# Fitting a nanobody to an Exiguobacterium lipocalin-like protein

The surface this nanobody covers combines a loop bearing methionine, leucine and proline, two tyrosines on helices, and a pair of glutamates on strands. It belongs to our target, a lipocalin-like domain-containing protein from Exiguobacterium.

Target: MKGWQFNKGESGEKFPDEMAWALFCTVEPKRMDATLPFYYDESVFRFSNGSESFYFKVSPSYHEFEVNVKDERGELLYYQLLRTVGKVEVLEDRRDHGELLIVMSEDRDRTVTTIELTVRPRFRVLVKEHYV

Starting nanobody: QVQLQESGGGLVQAGGSLRLSCTTSGFTDSNYAVSWFRQAPGEEREFVGRIRYSDGRARYADSVKGRFTISRDNAKNTFYLQMNSLKTEDTAVYYCAANNRFDGTTYWGQGTQVTVSS

The two are predicted to dock like this:
Amino acid sequence: MKGWQFNKGESGEKFPDEMAWALFCTVEPKRMDATLPFYYDESVFRFSNGSESFYFKVSPSYHEFEVNVKDERGELLYYQLLRTVGKVEVLEDRRDHGELLIVMSEDRDRTVTTIELTVRPRFRVLVKEHYV
Amino acid sequence: QVQLQESGGGLVQAGGSLRLSCTTSGFTDSNYAVSWFRQAPGEEREFVGRIRYSDGRARYADSVKGRFTISRDNAKNTFYLQMNSLKTEDTAVYYCAANNRFDGTTYWGQGTQVTVSS
Repeated sequence: MKGWQFNKGESGEKFPDEMAWALFCTVEPKRMDATLPFYYDESVFRFSNGSESFYFKVSPSYHEFEVNVKDERGELLYYQLLRTVGKVEVLEDRRDHGELLIVMSEDRDRTVTTIELTVRPRFRVLVKEHYV
Repeated sequence: QVQLQESGGGLVQAGGSLRLSCTTSGFTDSNYAVSWFRQAPGEEREFVGRIRYSDGRARYADSVKGRFTISRDNAKNTFYLQMNSLKTEDTAVYYCAANNRFDGTTYWGQGTQVTVSS
């Protein structure tokens, strides 16, 4: 987005930027309001790995991430609406392996949940709880 | 015809408060989100804050968080930007913008000047 001043260093370090998401998902986002900086907008990415199809909705400033994964027949494999995301990190972004780390905000019991979401070559998800 | 009009700008001393208004007209329903932006001389336009349709939750740029608040008066088709603890760095022309969530059209106001003196 040309001509916008981003408030980087304050909030944008916790989430991938628009380019990083587009490279990872191999598609351009559908922006709800392209006049906003990406961090303050809500964006949808729809893509496939050849076997599964993915719907990601990213709302960085709201710390929300929604994921829907379907198989070749359109049957739901995985759905999650996360409303307390602390950080999202691209762990690998290669043609043969694409993987995100989602770190949730610490809960009341001093635990942090992490979700490792693999989109290439096949869908895989690993959810762990960690004491802090 | 969809229109937005800002008001409430002016001169204020550092530490003071102002409330800006954004009056909307020509909207047929409540399917729009309102954002506030500002632009200082020689600078690019900067996001200030936004109120989201779906849940009415507001989000703010870190530079104004805790000092500025967006609110809505549905009866008057008006959105407010309450600015507290103003700093000289807040000096700018302030704009409201409304985005229609269904067709993506964005409408802009003409801006109102805020000047914060030390």

Every structure and outcome here comes from prediction, not from measurement. Each step changes the working design, the best so far, and is compared with it. Residues are numbered sequentially along each chain, not by an antibody scheme.

## Step 1: R50H and R52I

With R50H and R52I in the binder's CDR2 loop, the design ranks far worse. Both arginines originally form salt bridges with target E42, and R52 also pairs with E64. The variant has no reliable pose, plausibly because those glutamates lose their positive partners.

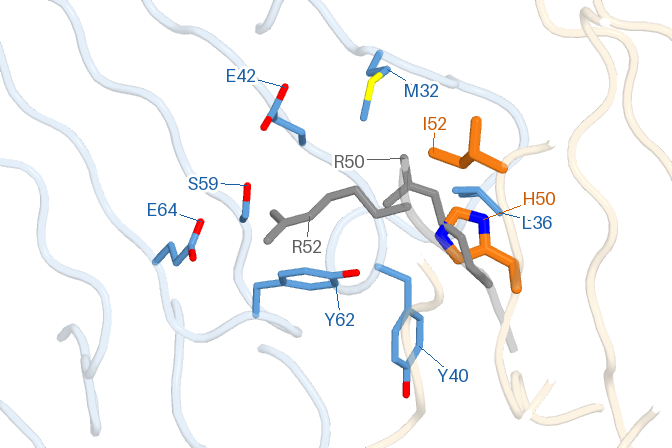
R50H and R52I near target E42, Y62 and E64, with old side chains gray, new ones orange and target residues blue. Throughout, dashed lines are the polar contacts of just the one model drawn; only those that persist from model to model count as bonds in the text.

## Step 2: N100D

N100D, in CDR3, makes the modelled interaction much weaker. N100 has no steady hold on the target and the variant cannot be placed confidently, so contacts don't explain the drop.

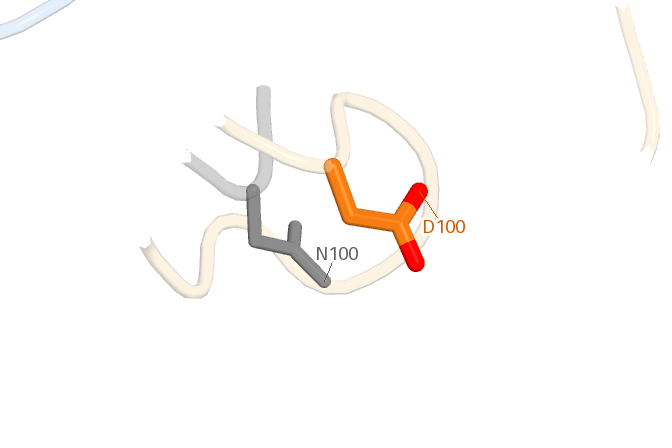
N100D, with no target residue close enough to draw.

## Step 3: R52W and R59V

The CDR2 changes R52W and R59V rank far worse, leaving the pose uncertain. Tryptophan cannot replace R52's salt bridges, and valine's side chain cannot reproduce R59's hydrogen bond to the backbone of target S61. Either loss could be responsible.

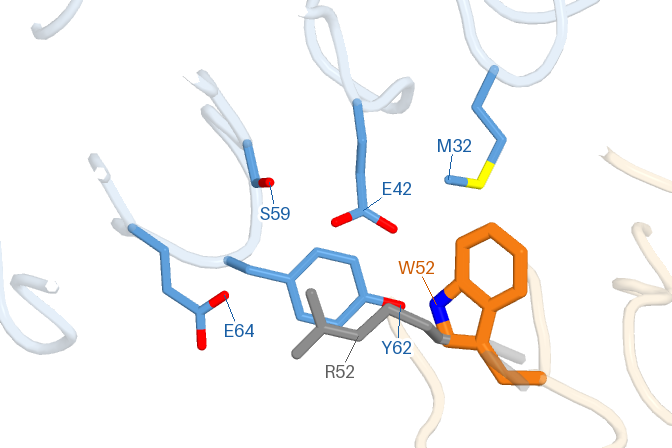
R52W laid onto the earlier pose, near target E42, Y62 and E64.

## Step 4: R52G

R52G alone is predicted to weaken binding greatly, and no dependable pose emerges. Glycine removes the side chain that pairs with target E42 and E64 and rests against Y62, suggesting that R52 is an anchor.

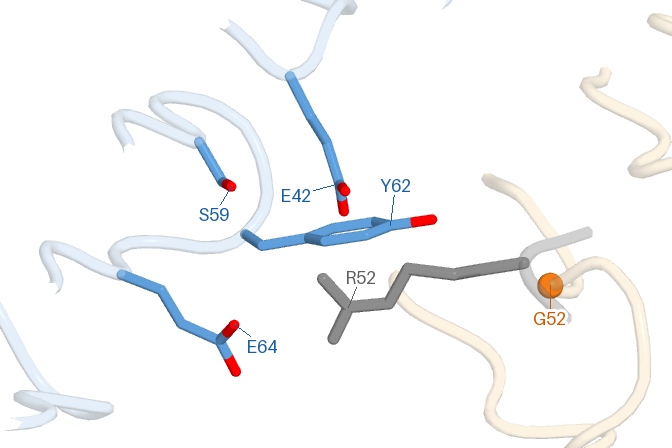
R52G beside target E42, Y62 and E64.

## Step 5: R52P and A58L

The modelled interface deteriorates sharply with R52P and A58L in CDR2. Binder A58 only grazes target Y62, while proline gives up R52's charge and constrains the backbone. The pose is unresolved, and losing the arginine may be reason enough.

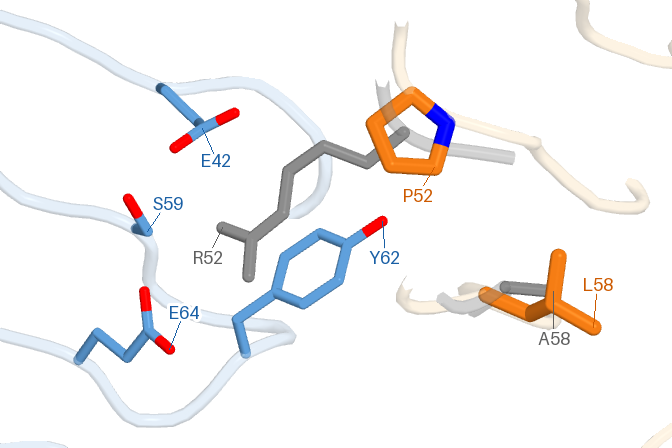
R52P and A58L laid onto the earlier pose, near target E42, Y62 and E64.

## Step 6: R57W

R57W, also in CDR2, ranks far worse. R57 lies against target Y62, makes a backbone hydrogen bond with it, and pairs with E64. Tryptophan yields no convincing pose, probably because its bulky, neutral ring cannot complement the glutamate.

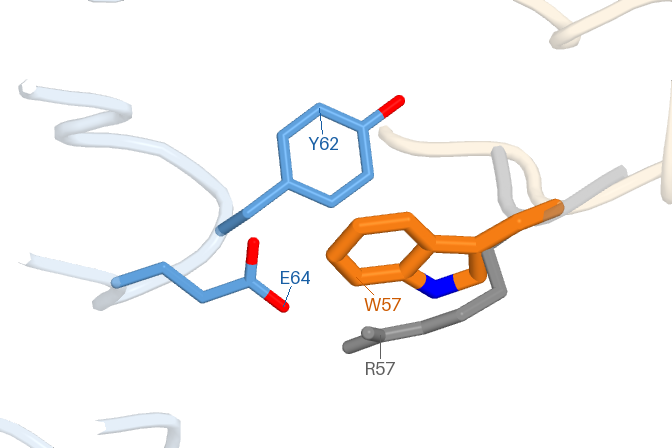
R57W laid onto the earlier pose, beside target Y62 and E64.

## Step 7: R101N

The modelled interaction gets much weaker with R101N in CDR3. R101 makes no consistent target contact and the variant's placement is uncertain, leaving the cause unclear.

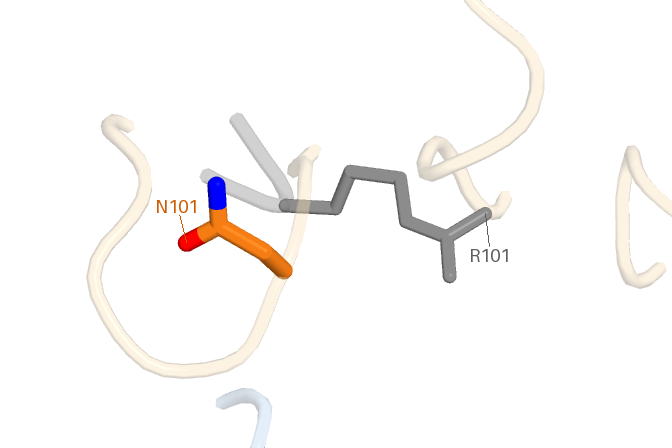
R101N, with no target residue within drawing range.

## Step 8: N100D and F102L

Combining N100D with its CDR3 neighbor F102L ranks far worse. Neither original residue steadily touches the target, and there is no trustworthy pose to inspect. F102L evidently does not rescue N100D.

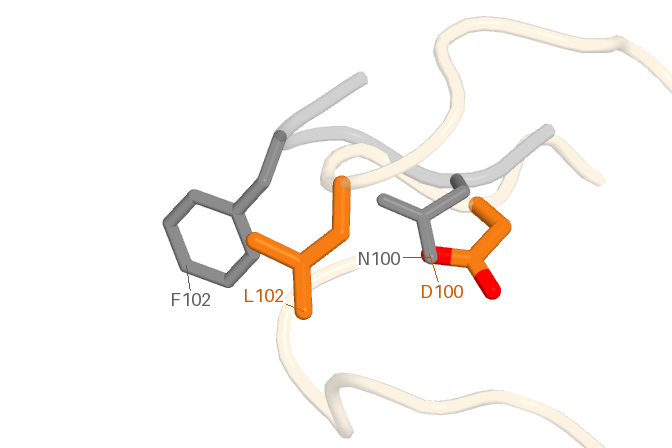
N100D and F102L, with no target residue near enough to show.

## Step 9: N99G

N99G, in CDR3, is predicted to weaken binding. Asparagine rests against target D33, whereas glycine merely brushes M32. Binder F102 picks up target K30, M32 and V44, but binder F47 loses P37 and binder D62 loses E10. The gains apparently fail to cover the losses.

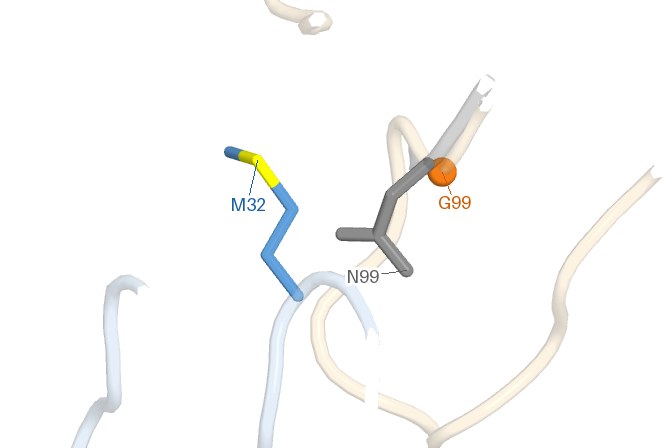
N99G near target M32, with the old binder laid onto the new pose.

## Step 10: R57K

R57K ranks worse. Lysine keeps the packing and backbone hydrogen bond with target Y62 but loses the salt bridge to E64, and binder R50 loses its bridge to E42. Positive charge alone seems insufficient: arginine's longer reach and broad, forked tip may suit E64 better.

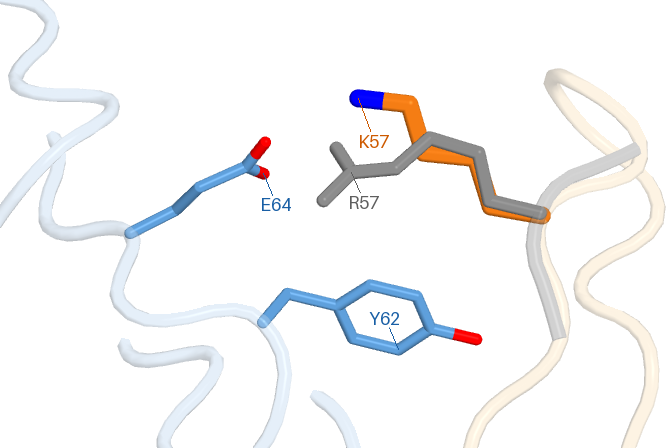
R57K beside target Y62 and E64.

## Step 11: R101Q and G104L

With R101Q and G104L in CDR3, the modelled interface improves. Neither position had a steady contact before, and both now lean on target M32. Methionine's flexible, nonpolar side chain is a natural partner for leucine and for glutamine's carbon stem. Their contributions cannot be separated, and both enter the working design.

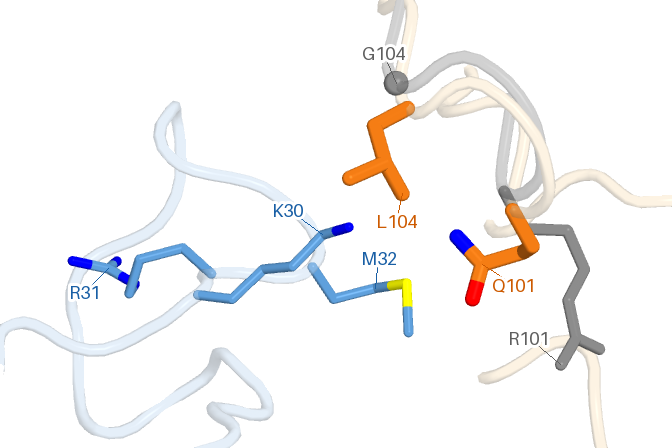
R101Q and G104L beside target K30, R31 and M32.

## Step 12: Y53R and N99Y

Y53R in CDR2 plus N99Y in CDR3 ranks far worse than the new working design. Beforehand, N99 touches target D33 and Y53 has no stable contact. Without a credible pose, neither change can be singled out.

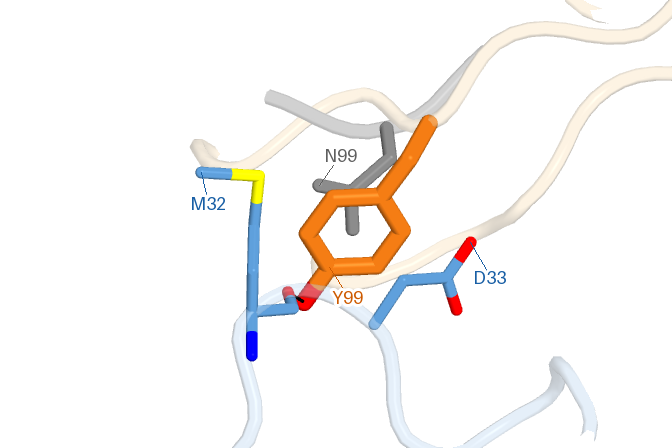
N99Y near target M32 and D33.

## Step 13: N99D

N99D makes the modelled interaction much weaker and the pose indeterminate. Aspartate is about the size of asparagine but would put a negative charge beside target D33, so repulsion is a reasonable explanation.

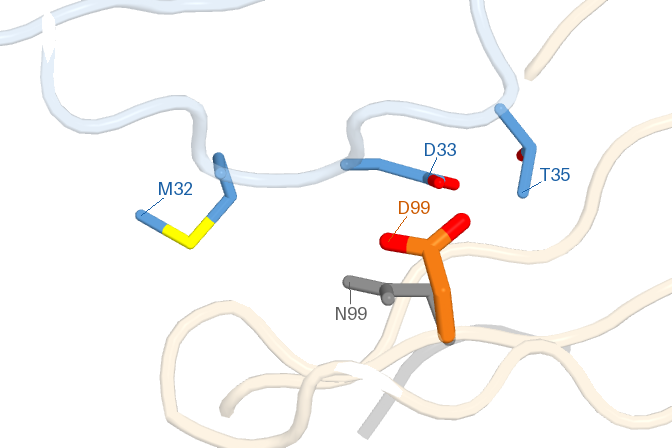
N99D laid onto the earlier pose, near target M32, D33 and T35.

## Step 14: D29I and N99Y

When D29I in CDR1 accompanies N99Y, the modelled interface deteriorates greatly. Position 29 has no steady contact either way. Y99 keeps target D33, adds packing against M32 and hydrogen-bonds to that methionine's backbone. Binder R50 gains a salt bridge to D33, while binder L104 loses M32. These mixed contacts don't explain so large a drop.

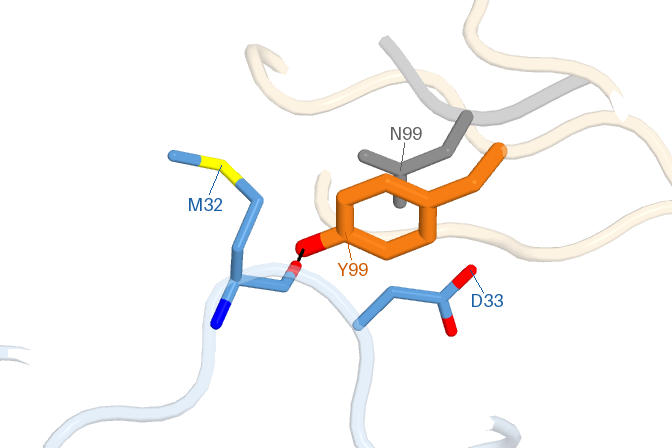
N99Y beside target M32 and D33.

## Step 15: R50M and R52E

R50M with R52E is predicted to weaken binding severely, and gives no reliable pose. In the working design, R50 simply rests on target L36, which methionine might also manage. The likelier problem is R52E, which would face target E42 and E64 with a like charge.

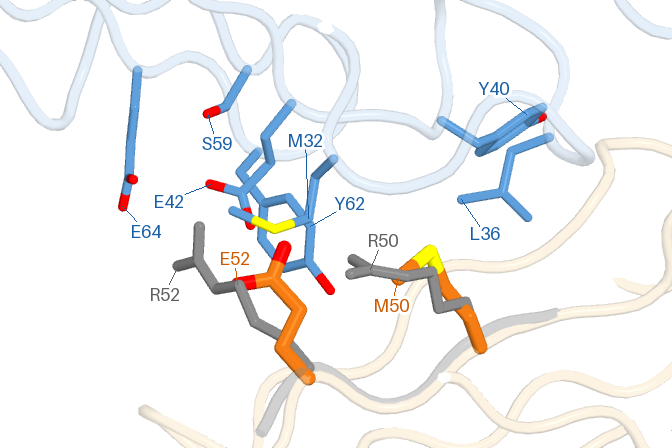
R50M and R52E laid onto the earlier pose, near target L36, E42 and E64.

## Step 16: N100R and L104G

The CDR3 pair N100R and L104G ranks far worse, with no settled placement. Restoring glycine removes the leucine that meets target M32. That may matter, but N100R could also contribute, since position 100 has proved sensitive despite lacking a steady contact.

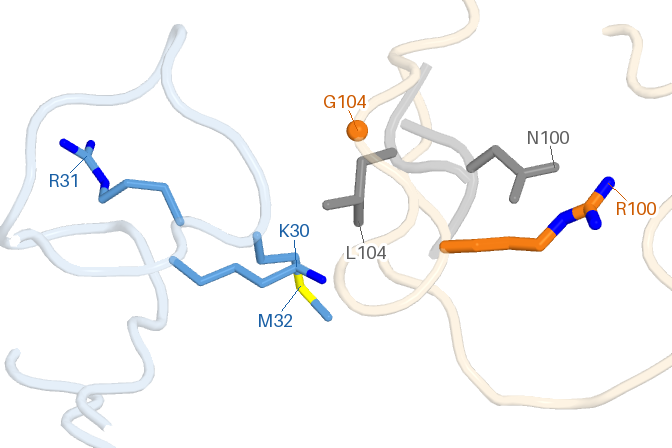
N100R and L104G near target K30, R31 and M32.

## Step 17: N99Y

N99Y on its own ranks better and joins the working design. Where asparagine touches only target D33, tyrosine spans M32, D33 and A34, its broad ring apparently fitting this loop well. The pose shifts: binder F37 meets target T35, and binder R50 hydrogen-bonds to Y62 and the backbone of Y40, although binder L104 leaves M32.

The drops in steps 12 and 14 therefore point to Y53R and D29I, either in themselves or in combination with the tyrosine.

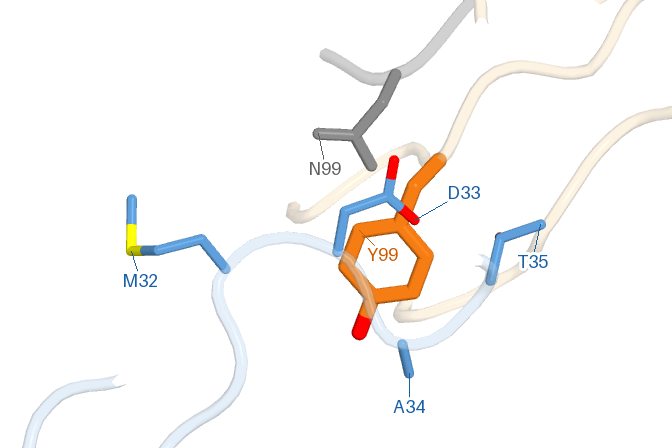
N99Y beside target M32, D33, A34 and T35.

## The final design: N99Y, R101Q and G104L

The best design carries these three CDR3 changes. It ranks far better than the start, and its interface is predicted with confidence.

Final nanobody: QVQLQESGGGLVQAGGSLRLSCTTSGFTDSNYAVSWFRQAPGEEREFVGRIRYSDGRARYADSVKGRFTISRDNAKNTFYLQMNSLKTEDTAVYYCAAYNQFDLTTYWGQGTQVTVSS

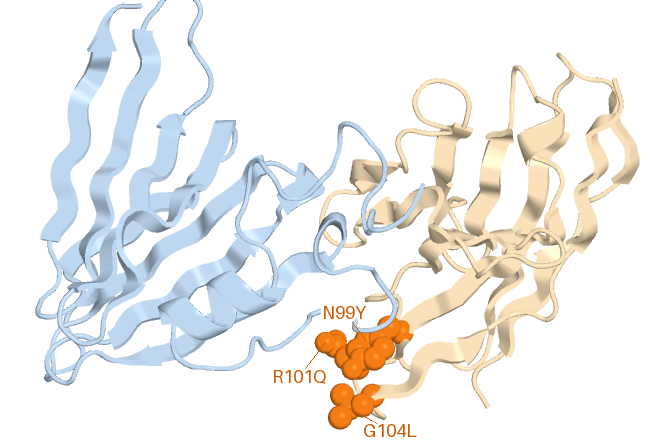
The final complex, with the target pale blue, the binder pale orange, and the changed side chains Y99, Q101 and L104 as orange spheres.

## What this target wants from a binder

The predictions favor arginines in CDR2. Binder R52 pairs with target E42 and E64, R57 pairs with E64, and R50 and R59 hydrogen-bond to the target's backbone. All four also lie against target Y62.

Along the target's M32 to P37 loop, they favor aromatic packing. Binder Y99 covers M32 to A34, framework F37 and W108 meet T35, and framework F47 covers L36, P37 and nearby Y40. Binder T106 adds a hydrogen bond to T35. Glutamine at binder position 101 and leucine at 104 are favored as a pair, though neither keeps a steady contact in the final pose.

The predictions argue against replacing binder R52 or R57, even with lysine at 57, and against glycine or aspartate at 99. They also urge caution at positions that look idle: N100D and R101N each greatly weaken the modelled interaction, although neither original residue steadily touches the target.